The target is a DUF3263 domain-containing protein from Gordonia, possibly a single domain of it, and the binder is an antibody Fv.

Target sequence: MAERVDWSRERGAMLAFAMHWAPYGGGDPEDIWITFGISARTYFLRLQALLNQALPAGVDDDTWRRLQQLCADRLTTDPEVA

Starting design: VH: QVQLVQSGAEVKKPGSSVKVSCKASGGTFGITPVSWVRQAPGQGLEWMGWITSAFEYTNYAQKFQGRVIITADESSNTAYMELNSLKSEDTAVYYCAKESYNSGKKVKFSYGGALDIWGQGTMVTVSS VL: DIVLTQTPLSLPVSLGDQASISCRSSQSLRSKSREVLLHWYLQKPGQSPKLLIYKVSNRFSGVPDRFSGSGSGTDFTLKISRVEAEDLGVYFCSQSNAALRITFGAGTKLELK

This is the structural model for those sequences.
């Protein structure tokens, strides 16, 4: 709980953004830049690392897997990210 | 189906703080955010911020940054909005609101973040 | 933040009239995903706001088909083909496109002449 002041806020923001845009492909590079000030590739690489950690309490397995799949798809098949 | 029930009306003096509660029934807050929206008498809607308790993430409108604290207690299914350093301009109805999470196989935020569930509102009056 | 400008602020009507309400955003709400997260709410006197239209043109459950939404880019419109008494109140547009933030228009009061 106490150790998450810095990285847990960035983690939370990335997960909230991912969930918000998940039905629509996970976020466009422009929206990622406006929100985080980073490239789409950097964002999805960081999101992938986050999604490889343990499932947070309150999030169902199907939702977590959906995010993992979306992130992997963006990293491997999206020419604007790859 | 989730319903949001808010705490009762409050009368406060300038300089004090208020903490409004928003209890979910029929489900949990889960992965969808709970927003706080206020409306001064005869005025429009003003988004204050939100919390996604599953991700332990809060985001505040710039106007309220530094004065508002939004929290949630998952054990009681209750979200809270605390507004500090109250002024007469803070007299308003305060709503909690959220996008419903459609139960099912996939993430079902098909409403695009639209707020389809609203609490009944809590009147906060700030007067000297 | 994205500013939403509604016009008119007050719209007097007779029952049975057509009504049209405009919402103009300070920035384009469209991205490459082509999703526009612009929504409309109705607030009747003494009640909480209720979702009416989501994502520009989709009617929320239970909303009559006399309500329709349209628009793209910066210009969005809510239309009521035949105003009924239960349609009176304040209409707000809202966006959830940008930066994990929500904004609302100032509202349009639909009222009897």
């Amino acid at each position: 709980m106490a150790e998450r002041v810095d990285w847990s806020r960035e983690r939370g923001a990335m997960l909230a953004f991912a969930m918000h845009w998940a039905p629509y492909g996970g976020g466009d590079p422009e929206d990622i830049w406006i929100t985080f000030g980073i490239s789409a590739r950097t964002y999805f690489l960081r999101l992938q690392a986050l999604l490889n950690q343990a499932l947070p309490a309150g999030v169902d397995d199907d939702t977590w897997r959906r995010l993992q799949q979306l992130c992997a798809d963006r990293l491997t098949t999206d020419p604007e990210v790859a | 189906q989730v319903q949001l029930v808010q705490s009762g009306a409050e009368v406060k003096k300038p300089g004090s703080s208020v903490k409004v509660s928003c209890k979910a029934s029929g489900g949990t807050f889960g992965i969808t955010p709970v927003s706080w929206v206020r409306q001064a008498p005869g005025q429009g809607l003003e988004w204050m911020g939100w919390i996604t308790s599953a991700f332990e993430y809060t985001n505040y409108a710039q106007k309220f940054q530094g004065r508002v604290i939004i929290t949630a207690d998952e054990s009681s299914n209750t979200a809270y909005m605390e507004l500090n350093s109250l002024k007469s301009e803070d007299t308003a109805v305060y709503y909690c609101a959220k996008e419903s999470y459609n139960s099912g196989k996939k993430v079902k935020f098909s409403y695009g973040g639209a707020l389809d569930i609203w609490g009944q509102g809590t009147m906060v009056t700030v007067s000297s | 933040d994205i500013v939403l400008t509604q016009t008119p602020l007050s719209l007097p009507v007779s029952l049975g009239d057509q009504a049209s309400i405009s919402c103009r955003s300070s920035q384009s709400l469209r991205s490459k995903s082509r999703e526009v997260l612009l929504h409309w709410y109705l607030q009747k006197p003494g009640q909480s706001p209720k979702l009416l239209i989501y994502k520009v043109s989709n009617r929320f459950s239970g909303v009559p088909d006399r309500f329709s939404g349209s628009g793209s880019g910066t210009d969005f419109t809510l239309k009521i083909s035949r105003v009924e008494a239960e349609d009176l109140g304040v209409y707000f547009c809202s966006q959830s496109n940008a930066a994990l933030r929500i904004t609302f228009g100032a509202g349009t009061k639909l009222e009897l002449k």

All structures and binding effects described here come from computation rather than experiment. The prefixes H: and L: mark the binder's heavy and light chains, and residues without a prefix belong to the target. Numbering runs sequentially along each chain.

The starting design sits against a target helix and the loops nearby. In CDR-H2, H:F55 and H:Y57 cover the helix from R9 to M19, while H:Y101 of CDR-H3 reaches D60 and T63. The light chain meets H20, W21, Y24 and D28 and extends to F17 and T35. Each round modifies the current lead, which at first is this design.

## Round 1: L:S96V

L:S96, in CDR-L3, hydrogen-bonds to H20 through its backbone. With L:S96V, predicted binding deteriorates versus the current lead.

The valine only grazes H20. L:A98 gains contacts with W21 and D31, and L:R34 with Y24, but H:Y57 leaves A16 and L:L37 leaves Y24. Valine has the same backbone groups as serine, so the lost bond suggests that the swap shifts the loop.

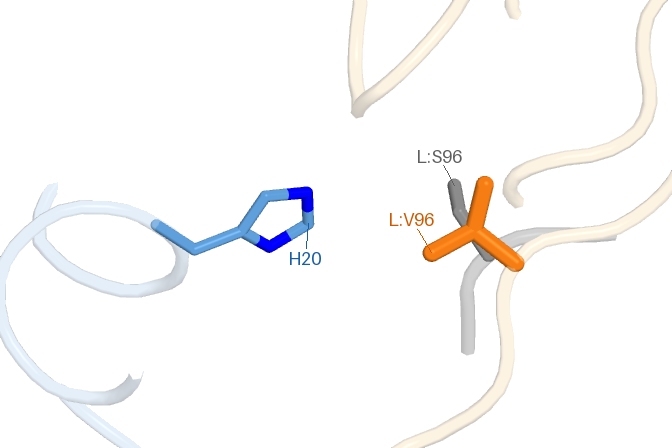
L:S96V beside H20, with the old side chain in gray, the new one in orange and target residues in blue. In every panel, a dashed line is a polar contact in that particular model; only those that persist from model to model count as bonds in the text.

## Round 2: L:S31Y

L:S31, in CDR-L1, hydrogen-bonds to D28. Bearing L:S31Y, the binder is predicted to bind much less strongly.

No reliable pose emerges. Tyrosine keeps a hydroxyl but carries it much farther from the backbone, probably too far to serve the same carboxylate.

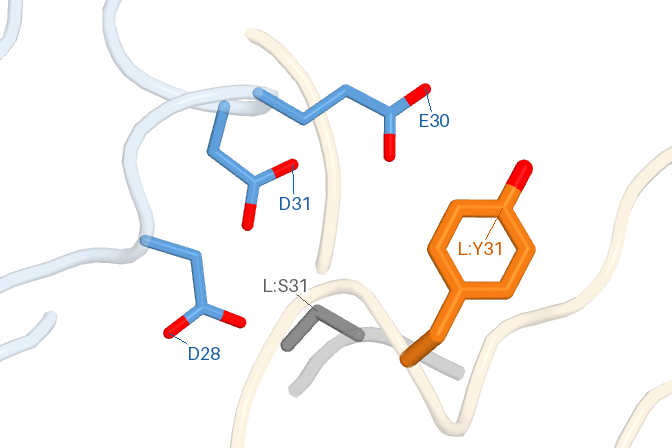
L:S31Y with D28, E30 and D31.

## Round 3: H:F55L, H:Y57E, H:Y101L and L:A99H

H:F55 packs against L15, A16, M19 and V59, and H:Y57 against R9, G12, A13 and A16. H:Y101 hydrogen-bonds to D60 and T63, while L:A99 brushes T35. Together, these swaps likely disfavor complex formation by a wide margin.

The binder cannot be placed with confidence. Removing three aromatic side chains from the interface is a plausible cause, but the blame cannot be divided.

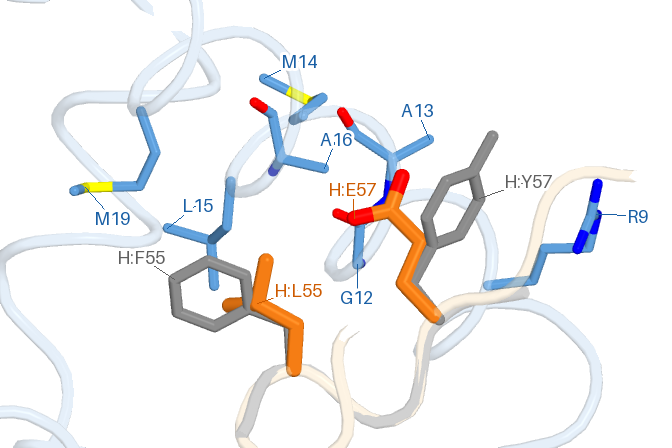
H:F55L and H:Y57E, laid onto the earlier pose, with R9, G12, A13, L15, A16 and M19.

## Round 4: H:Y101H

This swap changes only the tyrosine that bonds to D60 and T63. The H:Y101H form is expected to grip the target far less tightly.

Its position on the target is uncertain. Histidine is aromatic and can form hydrogen bonds, but it is shorter and may not reach the same partners.

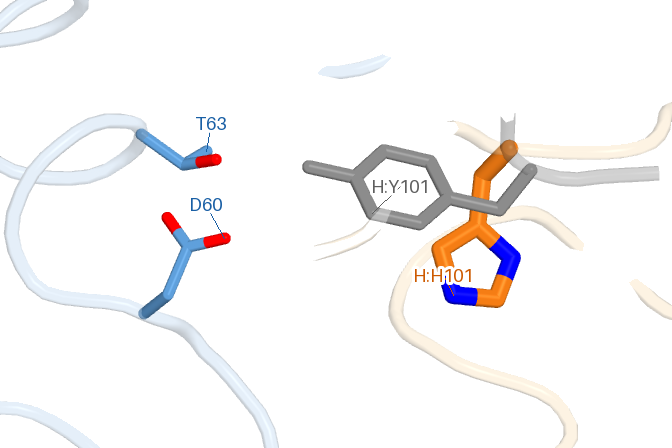
H:Y101H with D60 and T63.

## Round 5: L:L100I

L:L100, in CDR-L3, rests against F17 and T35. With L:L100I, computed binding falls sharply below that of the current lead.

No dependable pose is found. The two residues are equally large and similarly hydrophobic, so shape probably matters: isoleucine branches closer to the backbone.

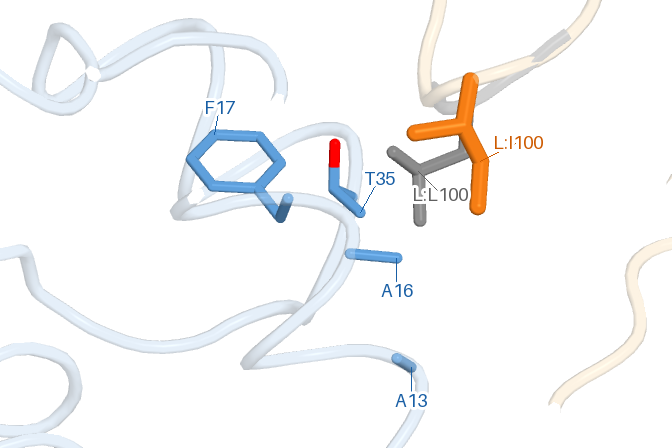
L:L100I, laid onto the earlier pose, with A13, A16, F17 and T35.

## Round 6: L:A99L

The neighboring L:A99 makes only glancing contact with T35. Carrying L:A99L, the binder is predicted to bind much more weakly.

The leucine finds no lasting partner, and L:L100 now packs on H20 while L:L37 loses it. The extra bulk appears to disturb the light chain's seating without adding useful contact.

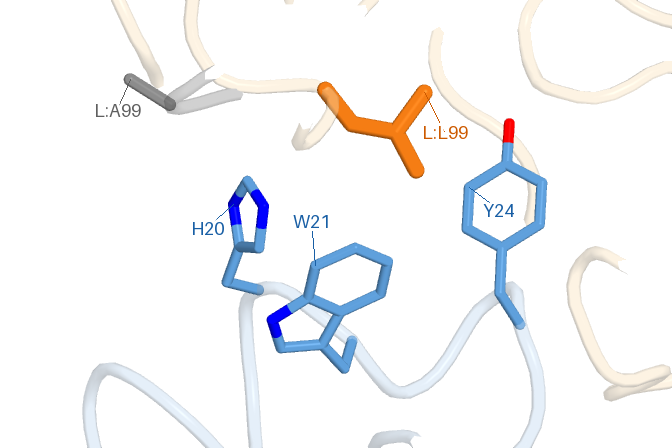
L:A99L with H20, W21 and Y24, the old binder laid onto the new pose.

## Round 7: H:Y101R

Arginine replaces the tyrosine that engages D60 and T63. H:Y101R is computed to weigh heavily against complex formation.

The binding mode is left unresolved. Arginine could in principle pair with D60, but a flexible, charged chain seems a poor stand-in for a rigid ring tipped with a hydroxyl.

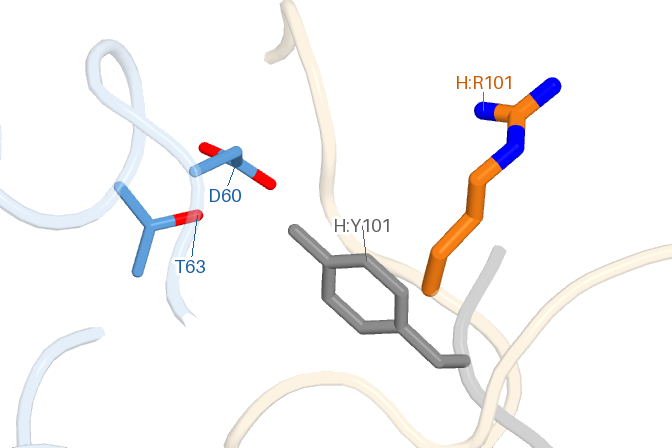
H:Y101R with D60 and T63.

## Round 8: H:Y101A, H:F109S, H:G113D and L:R101A

H:Y101 bonds to D60 and T63, H:G113 skims H20, and neither H:F109 nor L:R101 has a consistent target contact. This form is predicted to grip the target less tightly.

H:D113 packs on H20 and hydrogen-bonds to it, while the other new residues make no stable contact. The new bond may partly offset the missing tyrosine, since the decline is milder than in rounds 4 and 7, but no swap is isolated here.

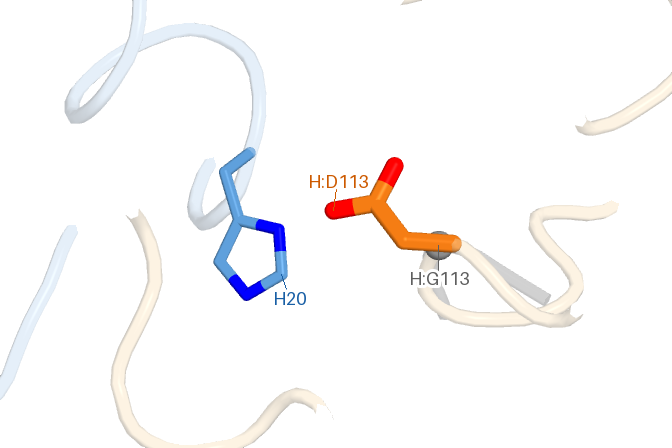
H:G113D beside H20.

## Round 9: H:F55L, H:Y57W, H:V107T and L:S96N

H:F55 and H:Y57 lie on the helix around A16, H:V107 grazes R66, and the L:S96 backbone bonds to H20. With these swaps, modelled binding deteriorates steeply.

The complex has no trustworthy pose. Shrinking one CDR-H2 side chain and enlarging the other may spoil their joint fit, although the remaining swaps could contribute.

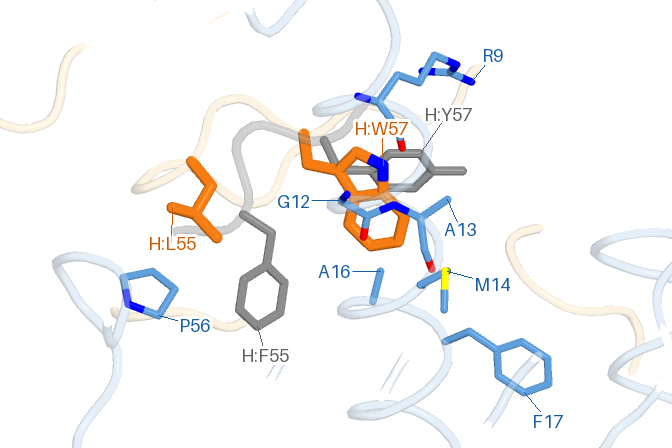
H:F55L and H:Y57W, laid onto the earlier pose, with R9, G12, A13, A16, F17 and P56.

## Round 10: H:Y57F

H:Y57 lies across R9, G12, A13 and A16, and this swap removes only its hydroxyl. The resulting binder is expected to bind far less strongly.

Its placement becomes unreliable. An aromatic ring alone is apparently insufficient, but the tyrosine shows no hydrogen bond to the target, so the contacts do not explain the loss.

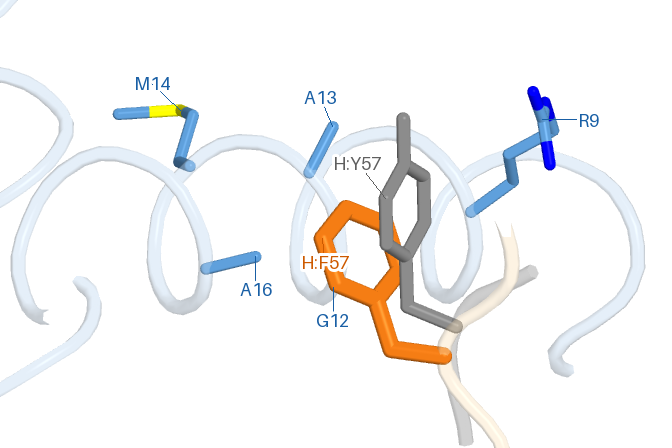
H:Y57F, laid onto the earlier pose, with R9, G12, A13, M14 and A16.

## Round 11: H:Y57W, H:Y101K, H:K105N and L:K55F

H:Y57 covers the helix and H:Y101 bonds to D60 and T63. H:K105 has no regular partner, and L:K55, in CDR-L2, packs on Y24. The combination likely makes complex formation much less favorable.

No convincing pose results. Both tyrosines have proved sensitive to single swaps, so their loss is the natural suspect, and little can be inferred about the lysines.

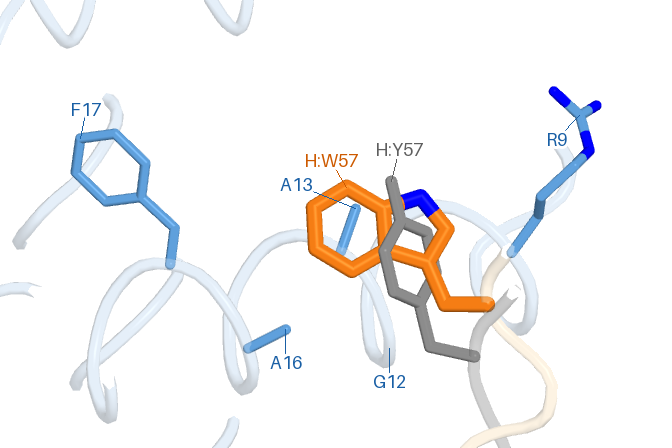
H:Y57W with R9, G12, A13, A16 and F17.

## Round 12: H:K108Y

H:K108, in CDR-H3, makes no persistent contact with the target. The H:K108Y form is predicted to grip more tightly, and it becomes the current lead.

The tyrosine packs on A22 and P23, and L:K55 gains a hydrogen bond to Y24. Aromatic rings sit well against proline and alanine, so the gain probably comes from covering a nonpolar patch that the lysine left unused.

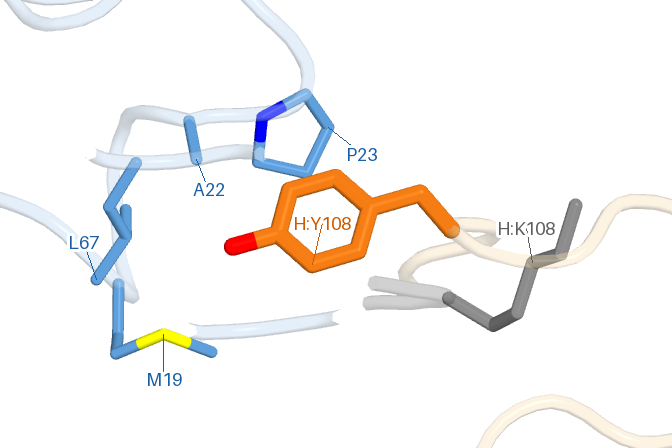
H:K108Y with M19, A22, P23 and L67.

## Round 13: H:Y57P

Proline replaces the tyrosine spanning R9 to A16. With H:Y57P, predicted binding drops far below that of the current lead.

The pose is no longer well defined. Proline removes the whole phenolic side chain and constrains the backbone, either of which could unsettle CDR-H2.

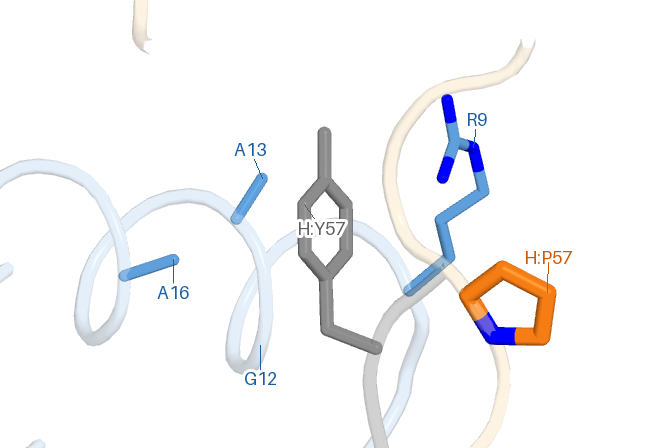
H:Y57P, laid onto the earlier pose, with R9, G12, A13 and A16.

## Round 14: L:K32I

In the current lead, L:K32 packs on D28, bonds to it through the backbone and forms a salt bridge with E80. Bearing L:K32I, the binder is computed to bind much less strongly.

It settles into no credible pose. Isoleucine cannot form the salt bridge and probably suits these acidic surroundings poorly.

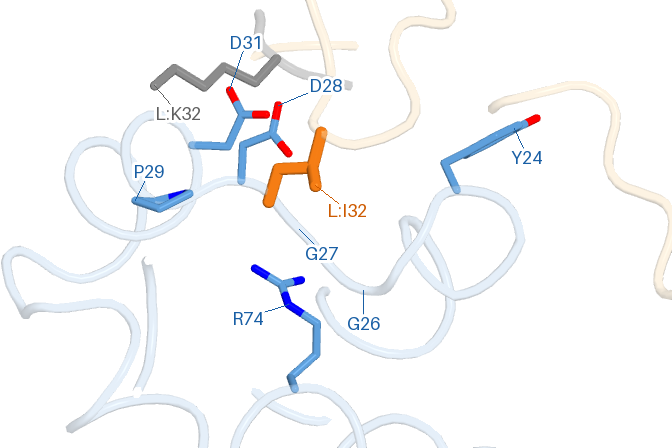
L:K32I, laid onto the earlier pose, with Y24, G27, D28, P29, D31 and R74.

## Round 15: H:A54L, H:G112I, L:S33T and L:S96G

H:A54 lightly meets P56, A57 and V59. In this lead, H:G112 brushes H20 and Y24, L:S33 brushes Y24 and D28, and the L:S96 backbone bonds to H20. These swaps are predicted to disfavor complex formation strongly.

The binder's location is again in doubt. Three small residues grow close to the target, so crowding is plausible, but glycine might also loosen CDR-L3.

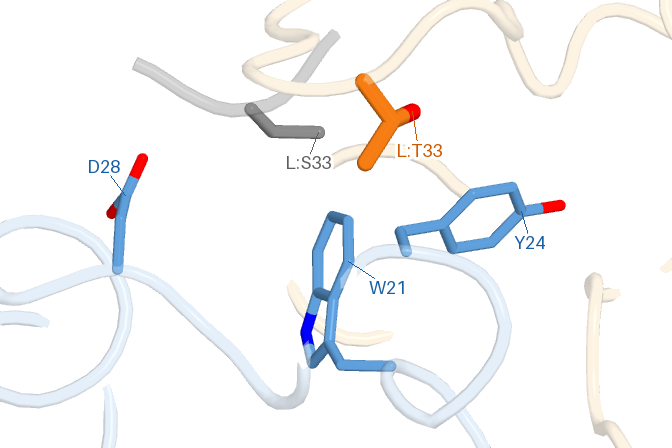
L:S33T with W21, Y24 and D28.

## Round 16: H:I31S, H:T58S, H:V107Y and L:K55I

H:I31, in CDR-H1, packs on M19 and V59, the H:T58 backbone bonds to R9, and H:V107 packs on R66. L:K55 both packs on Y24 and bonds to it. This form is expected to grip the target more tightly and becomes the current lead, retaining H:K108Y.

H:S31 only skims M19, G58 and V59, while H:S58 preserves the backbone bond. H:Y107 packs on A22, and L:I55 stays against Y24 without a hydrogen bond. Elsewhere, H:F109 gains M19 and H:S110 loses P23. Added aromatic packing by CDR-H3 may explain the gain, though no single swap can be credited.

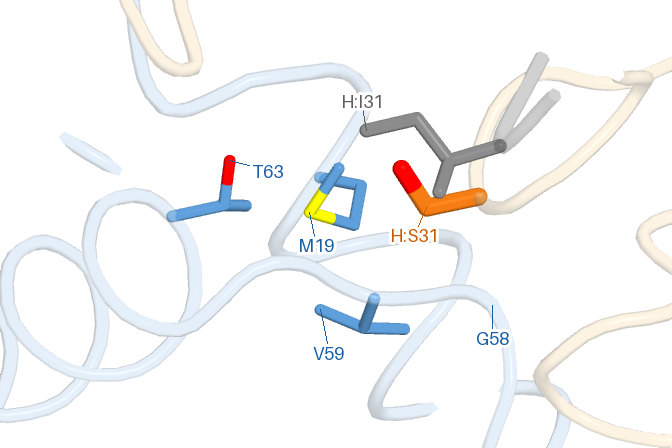
H:I31S with M19, G58, V59 and T63.

## Round 17: H:G112F

In the current lead, H:G112 hydrogen-bonds to Y24 through its backbone. With H:G112F, modelled binding deteriorates greatly.

The phenylalanine packs on P23 and Y24, and H:Y111 gains contacts with A16, M19 and H20. However, the backbone bond disappears, L:L37 and L:I55 both leave Y24, and L:L100 leaves A13. The ring seems to win its contacts by displacing the light chain.

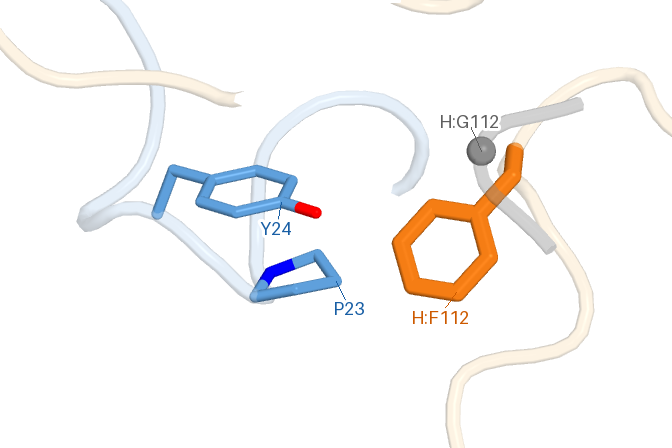
H:G112F with P23 and Y24.

## Round 18: H:N59Y

H:N59, in CDR-H2, just reaches R9. Bearing H:N59Y, the binder is predicted to bind far less strongly.

The tyrosine engages R9 no more than the asparagine does, and L:L100 loses A13. The ring may nudge CDR-L3, but these small changes hardly explain so large a decline.

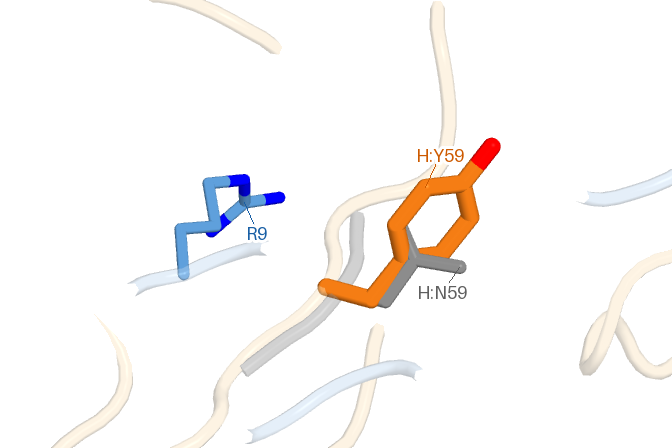
H:N59Y beside R9.

## What the target wants

The best design is the lead from round 16, which carries H:I31S, H:T58S, H:V107Y, H:K108Y and L:K55I. Its interface is modelled with confidence, and its predicted binding is far better than that of the starting design.

Final design: VH: QVQLVQSGAEVKKPGSSVKVSCKASGGTFGSTPVSWVRQAPGQGLEWMGWITSAFEYSNYAQKFQGRVIITADESSNTAYMELNSLKSEDTAVYYCAKESYNSGKKYYFSYGGALDIWGQGTMVTVSS VL: DIVLTQTPLSLPVSLGDQASISCRSSQSLRSKSREVLLHWYLQKPGQSPKLLIYIVSNRFSGVPDRFSGSGSGTDFTLKISRVEAEDLGVYFCSQSNAALRITFGAGTKLELK

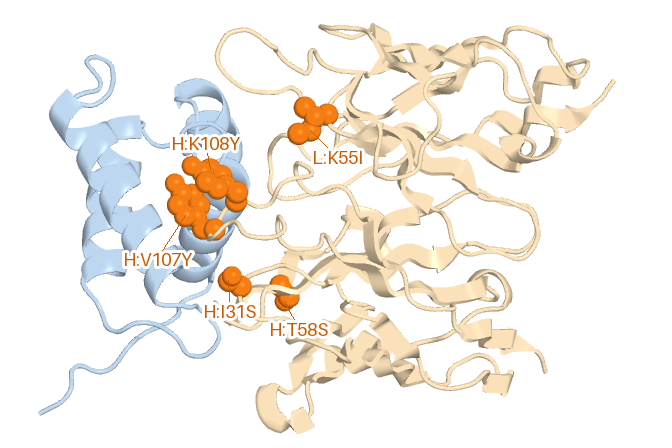
The final complex, with the target in pale blue, the binder in pale orange and side chains that differ from the start as orange spheres.

The predictions favor aromatic cover for the helix from R9 to M19, where small glycine and alanine residues let rings lie close. H:W50, H:F55, H:Y57 and H:F109 supply it, and the H:S58 backbone holds R9. Tyrosine is preferred over every alternative tried at H:57 and at H:101, which bonds to T63 in the final model. Tyrosine near A22 and P23 accompanies both improvements, although only H:K108Y is tested alone and it is H:Y107 that packs on A22 in the end.

Around H20, W21 and Y24, the models favor nonpolar packing from L:L37 and L:I55, with backbone bonds from the small H:G112 and L:S96. Leucine at L:100 suits A13, F17 and T35. The acidic D28, E30 and D31 call for polar and basic partners, finally L:S33, L:R30 and L:R34, and the swaps also support keeping L:S31 and L:K32.

The predictions argue against added bulk at L:31, L:99, H:59 and H:112, and against assuming that a conservative swap such as H:Y57F or L:L100I is harmless. They favor new contacts that leave the established ones in place.